# Editing a nanobody against a NadR/Ttd14 AAA domain-containing protein

A largely helical surface that mixes hydrophobic, polar and charged groups poses a problem of compromise: a binder must cover the nonpolar patches without stranding the polar atoms beside them. The site considered here belonged to a NadR/Ttd14 AAA domain-containing protein from unclassified Candidatus Dependentiae, and the binder was a nanobody (VHH). All structures and binding outcomes below were predicted, and none was measured.

Target sequence, possibly a single domain of the protein: MKKKIVVFNGVHGAGKSTLAAALASQDERLVFYPEVGRKVREEVTYNALESGEAFDREVMKREMARDLLLMRSAHVPLVETWHMGNIGYVYARTPHLVDEFTEKLRQQLTYFEPVCIFIHIDWDVFRQRITEKIQPHQVEELIAFYQVIRNATFKLYDELGLPYHIIENQGSMAEGMVKVKECLAEHLD

Starting nanobody: EVQLVESGGGLVQAGGSLRLFCAASGFTLSRYTMAWLRQAPGKRREWVALIAYKDITTYADSVKDRFTISRDNAKNTVSLQMNSLKPEDTAIYFCARRQGLDIALWGQGTQVTVSS

The two are predicted to dock like this:
């Protein structure tokens, strides 16, 4: 019997971490597991653009190790990004690793049954929500980067035969929460 | 020797079409994210289109639905089909190999001029 997990993906600023944390706080069946890549960046000073392969391999190593913990959990894990989202970044940053990492994901899919949720925002909403002090031309380059990641994530879901659900989070968190709860009720109840 | 060579630029009337080509030598193009960028006189460089591993494509809003990026792995080339051209598309167009957000390799560029 495969372990059920819920996987949230979405570009930076889509609100996936906020929604996931709020959802887990309201549903005792769920425990939130934040994105591994963010933790790696917080613990080490990687220049992801310069050292991309070392960073991506560290993320893969930690994600595989965390999977052992998820398998043994008594709850349904709510996981941000997970292997599919990580591979989306690998498409954009270190594409020579894509096939290797996809085969590791295929192995993990023999143990896990993911409920795949993509938290979507339009790029105009992304521009409004980005609060970091960056130059306007850098915002457009970030959009190009995140477009590759998003499109790669959907391509990966399709190639692996993984159904997924797109949840619009263009407005308030309360509106996003209603949509996510309705979606998950069909898979958790 | 690692090199990118653009071609296909020229003068075209508004509403017309043009196809740019970028030939790569010294590396396997299909293993990299390739981009077209452009720079108009007095303007900053802007990205136009990307083609990533397994032909995942993205486009700047200003060219979406008018431009198409593609690559030919057998010829080790990337192309940019430009349709419904406008005077604001006038620029030097560059082929580039990306590494993350950075450009690792540039071509010399090819001029596209769109007359009204």
């Amino acid at each position: 019997m495969k372990k059920k997990i819920v996987v949230f993906n979405g570009v930076h600023g889509a609100g996936k971490s906020t929604l996931a944390a709020a959802l887990a706080s309201q549903d005792e069946r769920l425990v939130f597991y934040p994105e591994v890549g963010r933790k790696v960046r917080e613990e080490v000073t990687y220049n992801a653009l310069e050292s991309g392969e070392a960073f991506d391999r560290e993320v893969m190593k930690r994600e595989m190790a965390r999977d052992l913990l998820l398998m043994r959990s008594a709850h349904v894990p709510l996981v941000e990004t997970w292997h599919m989202g990580n591979i989306g970044y690998v498409y954009a940053r270190t594409p020579h690793l894509v096939d290797e990492f996809t085969e590791k994901l295929r192995q993990q899919l023999t143990y896990f049954e993911p409920v795949c949720i993509f938290i979507h925002i339009d790029w105009d909403v992304f521009r409004q929500r980005i609060t970091e002090k960056i130059q306007p031309h850098q915002v457009e380059e970030l959009i190009a980067f995140y477009q590759v990641i998003r499109n790669a994530t959907f391509k990966l879901y399709d190639e692996l035969g993984l159904p997924y659900h797109i949840i619009e989070n263009q407005g308030s968190m309360a509106e996003g929460m209603v949509k996510v709860k309705e979606c998950l009720a069909e898979h958790l109840d | 020797e690692v090199q990118l060579v653009e071609s296909g630029g020229g003068l075209v009337q508004a509403g017309g079409s043009l196809r740019l080509f970028c030939a790569a030598s010294g590396f396997t193009l299909s293993r990299y994210t390739m981009a077209w960028l452009r720079q108009a006189p007095g303007k900053r460089r802007e990205w136009v289109a990307l083609i990533a591993y397994k032909d995942i494509t993205t486009y700047a809003d200003s060219v979406k639905d008018r431009f198409t990026i593609s690559r030919d792995n057998a010829k080790n080339t990337v192309s940019l089909q430009m349709n419904s051209l406008k005077p604001e598309d006038t620029a030097i167009y560059f082929c580039a190999r990306r590494q993350g957000l950075d450009i690792a390799l540039w071509g010399q560029g090819t001029q596209v001029t769109v007359s009204s």

Residues are numbered sequentially along each chain, not by an antibody scheme.

In the starting model, CDR2 made most of the contacts. Its Y53 lay against target Y91, P95, V98 and D99, hydrogen-bonding to the last, while its K54 formed salt bridges with target D99 and E159. Binder I56 and T58 met the helical stretch from target Q147 to K155. Framework R44 and W47 hydrogen-bonded to target H137 and the backbone of E140, respectively, and L101 of CDR3 rested on target L142 and F145.

Each variant was made from, and compared with, the best design at that point, termed the parent sequence.

## R31H

Introduced into this binder, R31H was a predicted setback for binding. The CDR1 arginine had grazed target P95 and H96, whereas the shorter histidine brushed only P95. So marginal a change in contact did not clearly explain the result, and the edit was dropped.

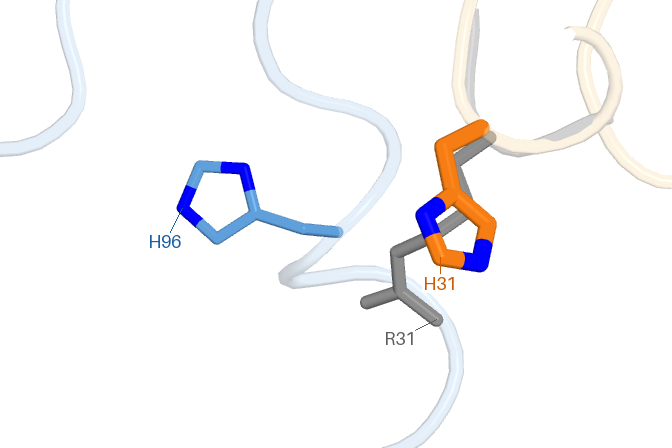
R31H beside target H96, with the old side chain in gray, the new one in orange and target residues in blue. These views use one predicted model apiece and draw its polar contacts as dashes; some don't hold up in repeat predictions, and the text doesn't count them.

## T58I, Q99P and L101V

Modelling of T58I, Q99P and L101V together indicated severely impaired binding. Binder T58 had touched target Q147 and L101 had met L142 and F145, while Q99 had no steady partner. The variant could not be placed reliably on the target. Proline may have distorted CDR3, but no edit could be singled out, and none was kept.

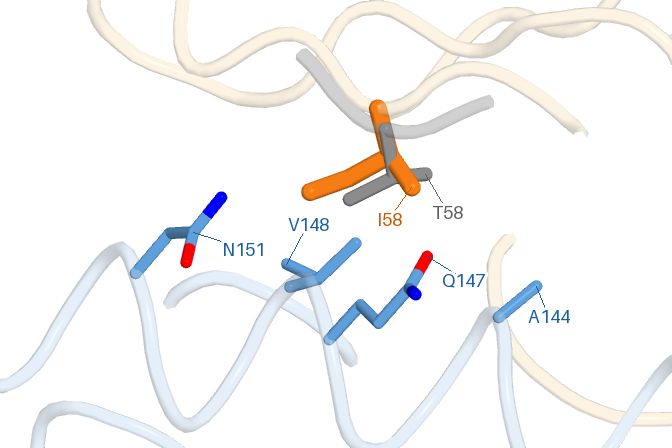
T58I with target A144, Q147, V148 and N151.

## K54A, Q99W and D102I

With K54A, Q99W and D102I, the binder was predicted to bind far less tightly, and the set was discarded. Alanine removed the charge that had paired with target D99 and E159. The other edits put hydrophobic groups into CDR3, where D102 had only skimmed target L49. No dependable complex emerged, and the contributions were inseparable.

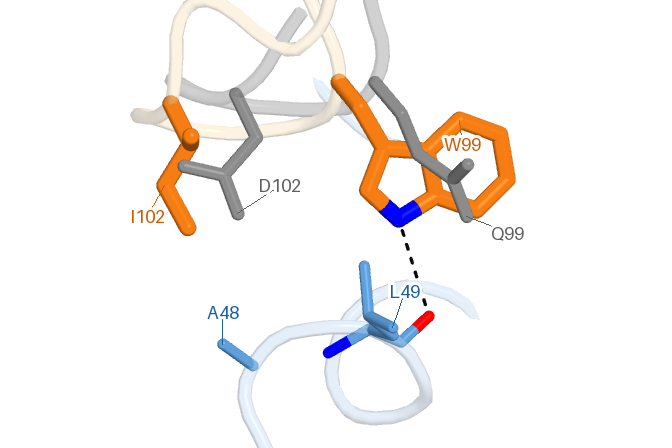
Q99W and D102I near target A48 and L49.

## Y53F, I56F and T57S

The combination of Y53F, I56F and T57S was predicted to bind much more loosely than the parent sequence. It deleted the hydroxyl available to target D99, enlarged the residue lying among target Y91, N151, A152 and K155, and altered one whose backbone bonded to N151. The binding mode became uncertain, for reasons not traceable to one edit, and the parent sequence stood.

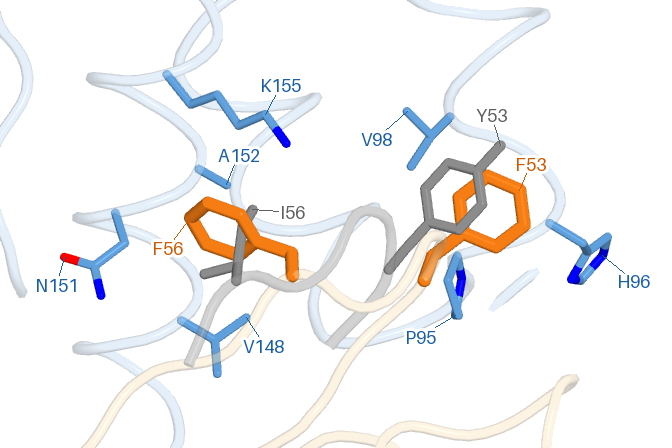
I56F and Y53F with target P95, H96, V98, V148, N151, A152 and K155.

## Y53Q

On its own, Y53Q was a major setback for predicted binding and was not retained. Glutamine can hydrogen-bond, but offers little nonpolar surface to replace the ring that had covered target Y91, P95 and V98. The absence of a well-defined complex suggested that this patch needed hydrophobic cover.

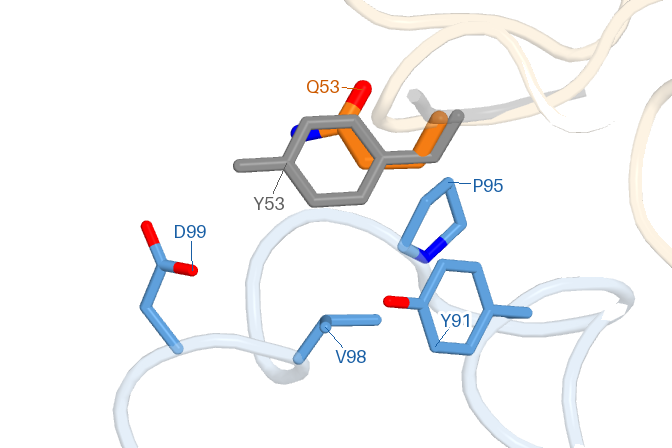
Y53Q with target Y91, P95, V98 and D99.

## G100H

The model output for G100H pointed to impaired binding, so glycine stayed. This CDR3 residue had lightly touched target A92 and R93, and the histidine variant had no trustworthy placement. A side chain may have crowded the approach or disfavored a backbone conformation open to glycine.

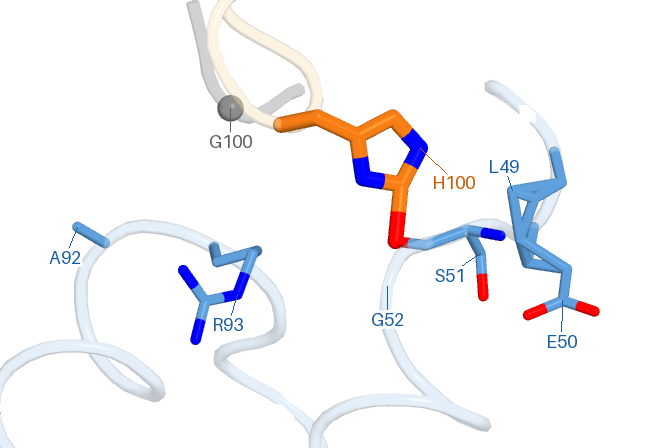
G100H with target L49, E50, S51, G52, A92 and R93.

## R31Y, T58L and L101R

Carrying R31Y, T58L and L101R, the binder appeared in the prediction to bind far less tightly, with no settled orientation. Arginine brought a charge to the position facing hydrophobic target L142 and F145, a plausible liability. However, the residues beside target P95 and Q147 changed too, leaving the cause open. All were discarded.

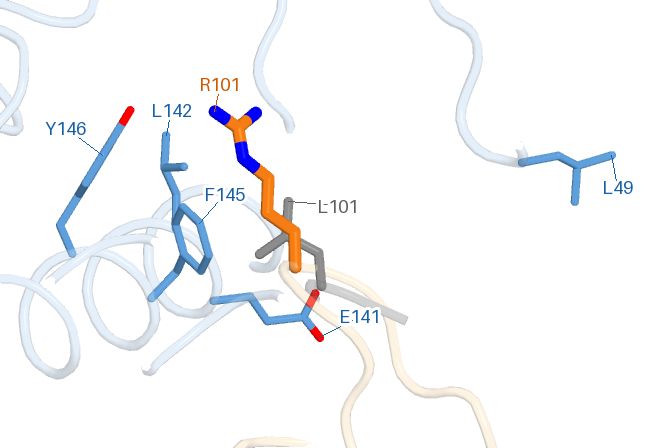
L101R with target L49, E141, L142, F145 and Y146.

## Y53R, I56L and Q99L

Together, Y53R, I56L and Q99L gave a much looser predicted binder than the parent sequence, which was retained. Arginine might have paired with target D99, but it replaced the ring over Y91, P95 and V98, while leucine reshaped the contact near target A152. Without a credible complex, neither these effects nor that of Q99L could be isolated.

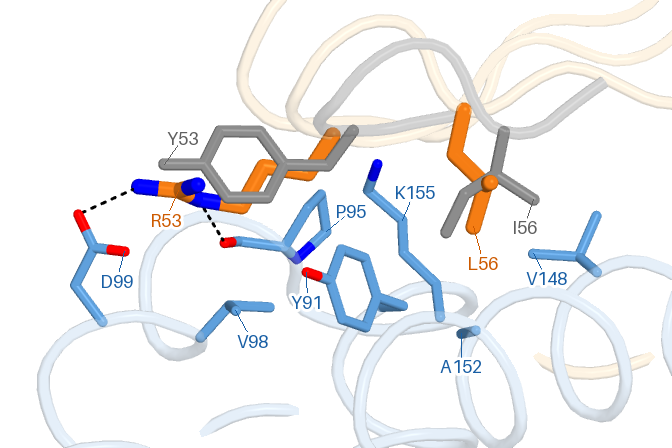
Y53R and I56L with target Y91, P95, V98, D99, V148, A152 and K155.

## T33N

Introduced into CDR1, T33N was a predicted improvement for binding and entered the parent sequence. Threonine had scarcely reached target Y91 and A92; asparagine hydrogen-bonded to their backbone and leaned against P95. Its longer reach and amide group probably satisfied exposed main-chain atoms. Elsewhere, the backbone of binder Y59 gained a hydrogen bond to target Q147, while binder L50 lost contact with A144.

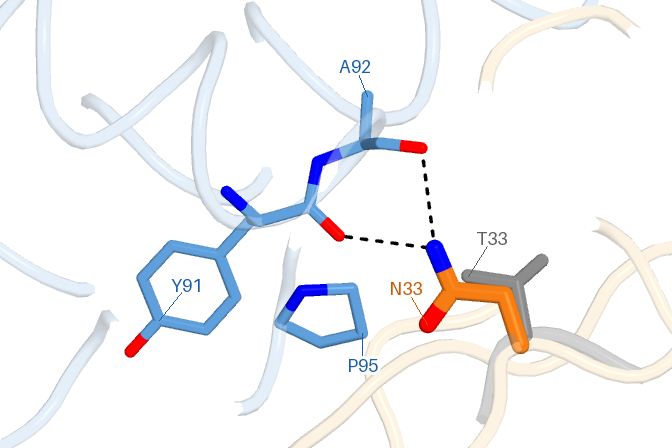
T33N with target Y91, A92 and P95.

## K54Y

For K54Y, modelling indicated greatly impaired binding, and the edit was rejected. Lysine had laid its aliphatic stem against target Y91 and K155 and offered its charge to D99 and E159. Tyrosine, bulky and neutral, could not form such salt bridges, and no reliable arrangement was found.

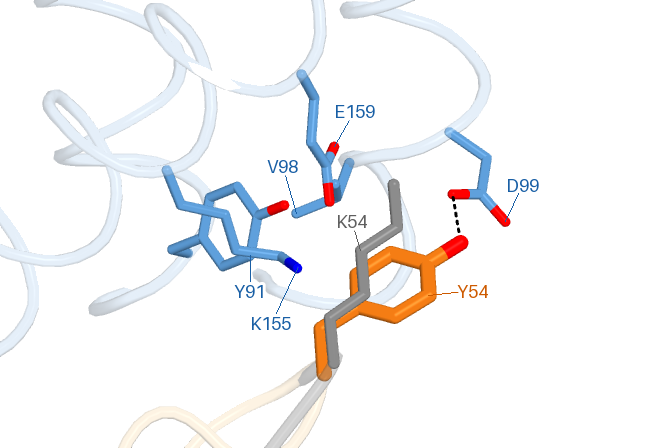
K54Y with target Y91, V98, D99, K155 and E159.

## K54V

With K54V, the binder was expected to bind far less tightly, so lysine remained. The complex was again poorly defined. Since a small neutral residue fared as badly as a large one, bulk alone was an unlikely explanation; the shared defect was probably the loss of a long, cationic side chain near the target's carboxylates.

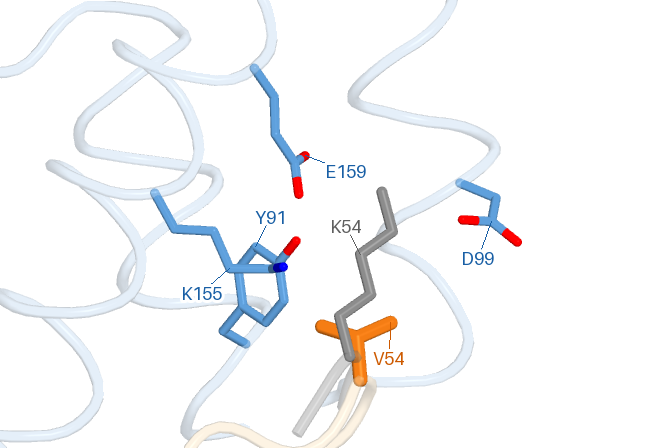
K54V with target Y91, D99, K155 and E159.

## T58V

The T58V variant was probably tighter than the parent sequence, according to the prediction, and replaced it. Valine kept threonine's branched shape and its contacts with target Q147 and V148, exchanging a hydroxyl for a methyl that presumably suited the nonpolar V148 better. Binder A52 gained contact with target V148 and L101 with L142, although the Y59 backbone bond to Q147 disappeared.

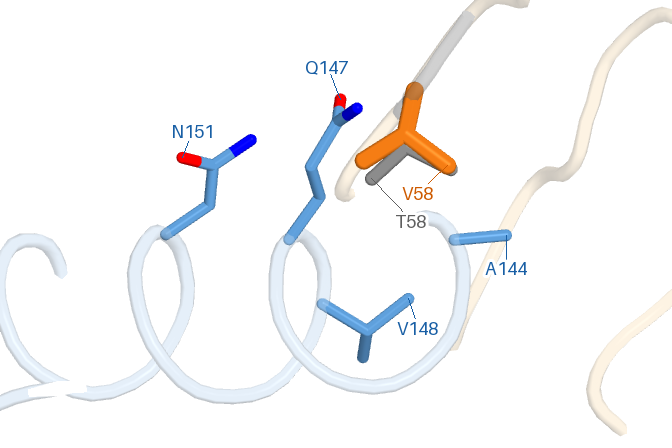
T58V with target A144, Q147, V148 and N151.

## V58Y

At the same position, V58Y was a large predicted setback for binding and was abandoned. Valine had sat closely against target Q147 and V148, whereas the tyrosine variant could not be positioned with confidence. The helix face probably left too little room for an aromatic ring.

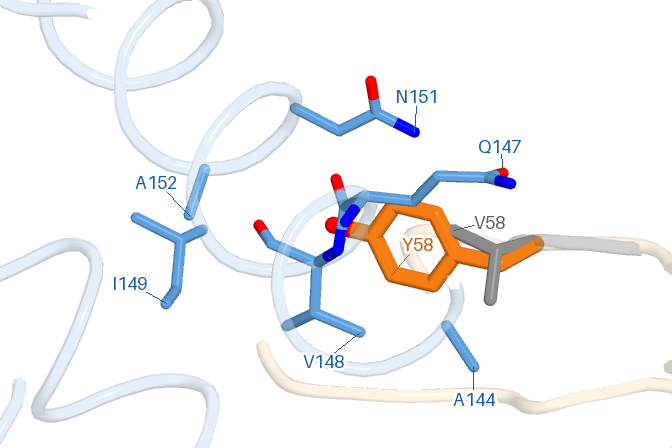
V58Y, laid onto the earlier design's pose, with target A144, Q147, V148, I149, N151 and A152.

## N33Y

The model output for N33Y indicated sharply impaired binding, and asparagine was kept. Tyrosine rested against target A92 and V148 but gave up the hydrogen bonds to the Y91 and A92 backbone. Binder A52 also lost V148, while L50 regained target A144. The new nonpolar contact apparently could not repay the lost polar pairing.

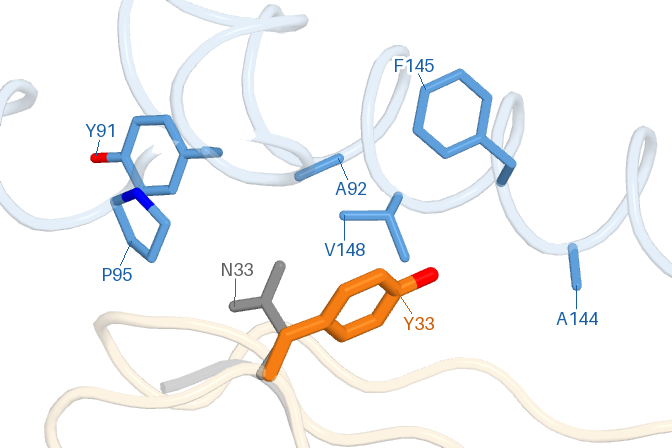
N33Y with target Y91, A92, P95, A144, F145 and V148.

## L29F, R31H and A104D

With L29F, R31H and A104D, the binder was predicted to bind more tightly, and all three were carried forward. Arginine had only grazed target P95, but histidine now settled against H96; binder positions 29 and 104 made no steady target contact before or after. Binder N33 gained contact with target P95, and V58 with A144. Against this, the K54 salt bridge to target D99 and the L101 contact with L142 were lost, and binder D61 approached the like-charged target E140.

Because R31H alone had been unfavorable in an earlier background, the gain could not be assigned to it, and the other edits may have acted indirectly.

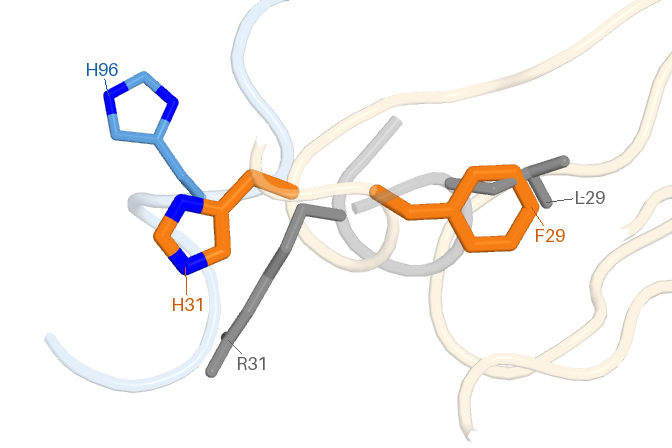
R31H and L29F, with target H96.

## L101I

The L101I variant was probably indistinguishable from the parent sequence in predicted binding, and was not adopted. Isoleucine met target F145 as leucine had, suggesting that either branched hydrocarbon sufficed. Binder D61 no longer lay close to target E140, without evident benefit.

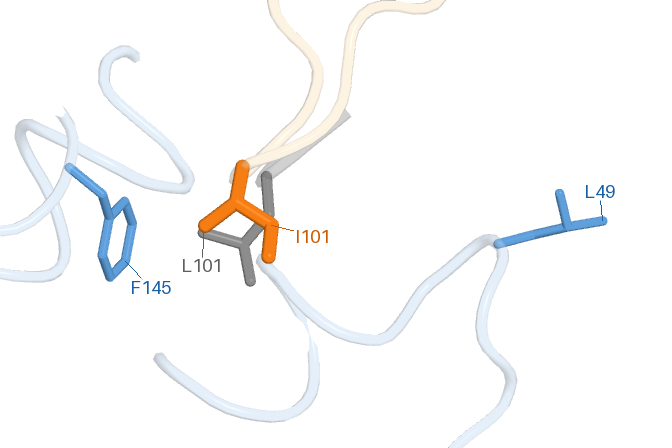
L101I with target L49 and F145.

## Y53I

Introduced into this binder, Y53I was a neutral change for predicted binding, and tyrosine stayed. Isoleucine still covered target Y91, P95 and V98 but lost the hydrogen bond to D99. Binder K54 switched its salt bridge from target E159 to D99, perhaps compensating, while N33 lost its bond to target A92 and I56 its contact with N151. Set beside Y53Q, this suggested that hydrophobic cover mattered more than hydrogen bonding here.

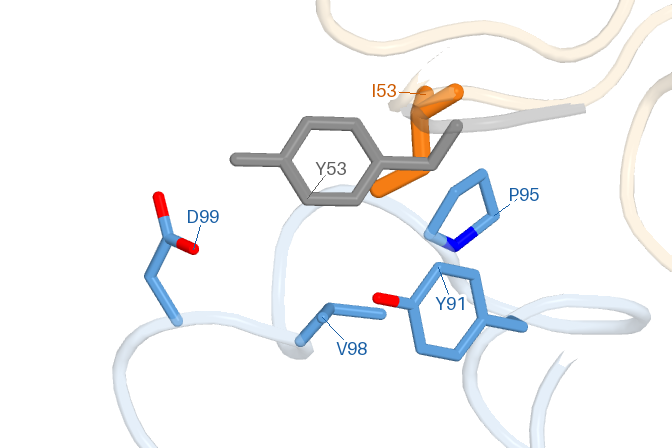
Y53I with target Y91, P95, V98 and D99.

## N33V, Y53H and V58Q

Modelling of N33V, Y53H and V58Q indicated severely impaired binding, with no convincing complex, and the set was rejected. Valine removed the amide that had bonded to the target's Y91 and A92 backbone, while histidine and glutamine brought more polar groups to the patches around target P95 and V148. Each was a plausible mismatch, but their shares were unresolved.

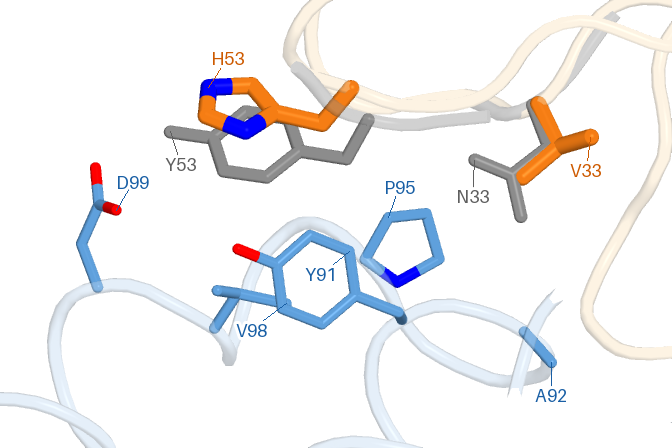
Y53H and N33V, laid onto the earlier design's pose, with target Y91, A92, P95, V98 and D99.

## The resulting design

The best design carried L29F, R31H, T33N, T58V and A104D. It was predicted to bind far better than the starting nanobody, with a confidently modelled interface.

Final sequence: EVQLVESGGGLVQAGGSLRLFCAASGFTFSHYNMAWLRQAPGKRREWVALIAYKDITVYADSVKDRFTISRDNAKNTVSLQMNSLKPEDTAIYFCARRQGLDIDLWGQGTQVTVSS

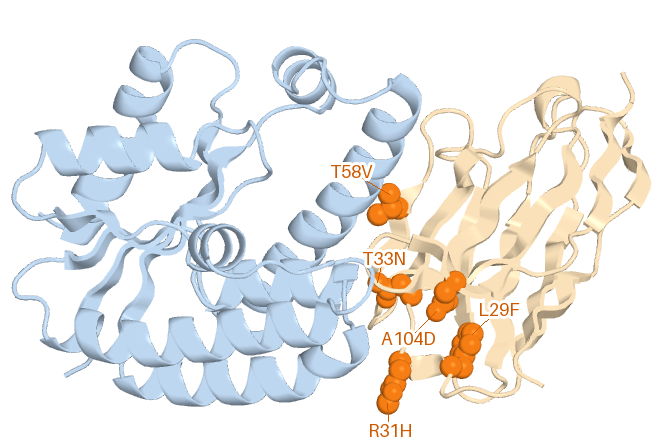
The final complex, with the target in pale blue, the binder in pale orange and side chains that differ from the start as orange spheres.

## What the target asked of a binder

The predictions favored an interface carried by CDR2 and supported by CDR1. At binder position 53 they favored a hydrophobic side chain, tyrosine or isoleucine, over target Y91, P95 and V98; at 54, lysine within reach of target D99 or E159; and at 58, a compact valine against target A144, Q147 and V148. Asparagine at 33 suited the backbone of target Y91 and A92.

In CDR3, they favored glycine at 100, whose backbone bonded to that of target R93 in the final model, and leucine or isoleucine at 101 against target F145. Binder I56, spanning target Y91 and the V148–K155 stretch, was never edited alone. Framework R44, W47 and D61, which met target H137, E140 and R127 respectively, went untested.

The changes to avoid, on these predictions, were tyrosine at 33 or 58, glutamine at 53, a neutral replacement for K54 and histidine at 100. Overall, the models favored modest edits that matched polarity to the local surface without adding much bulk.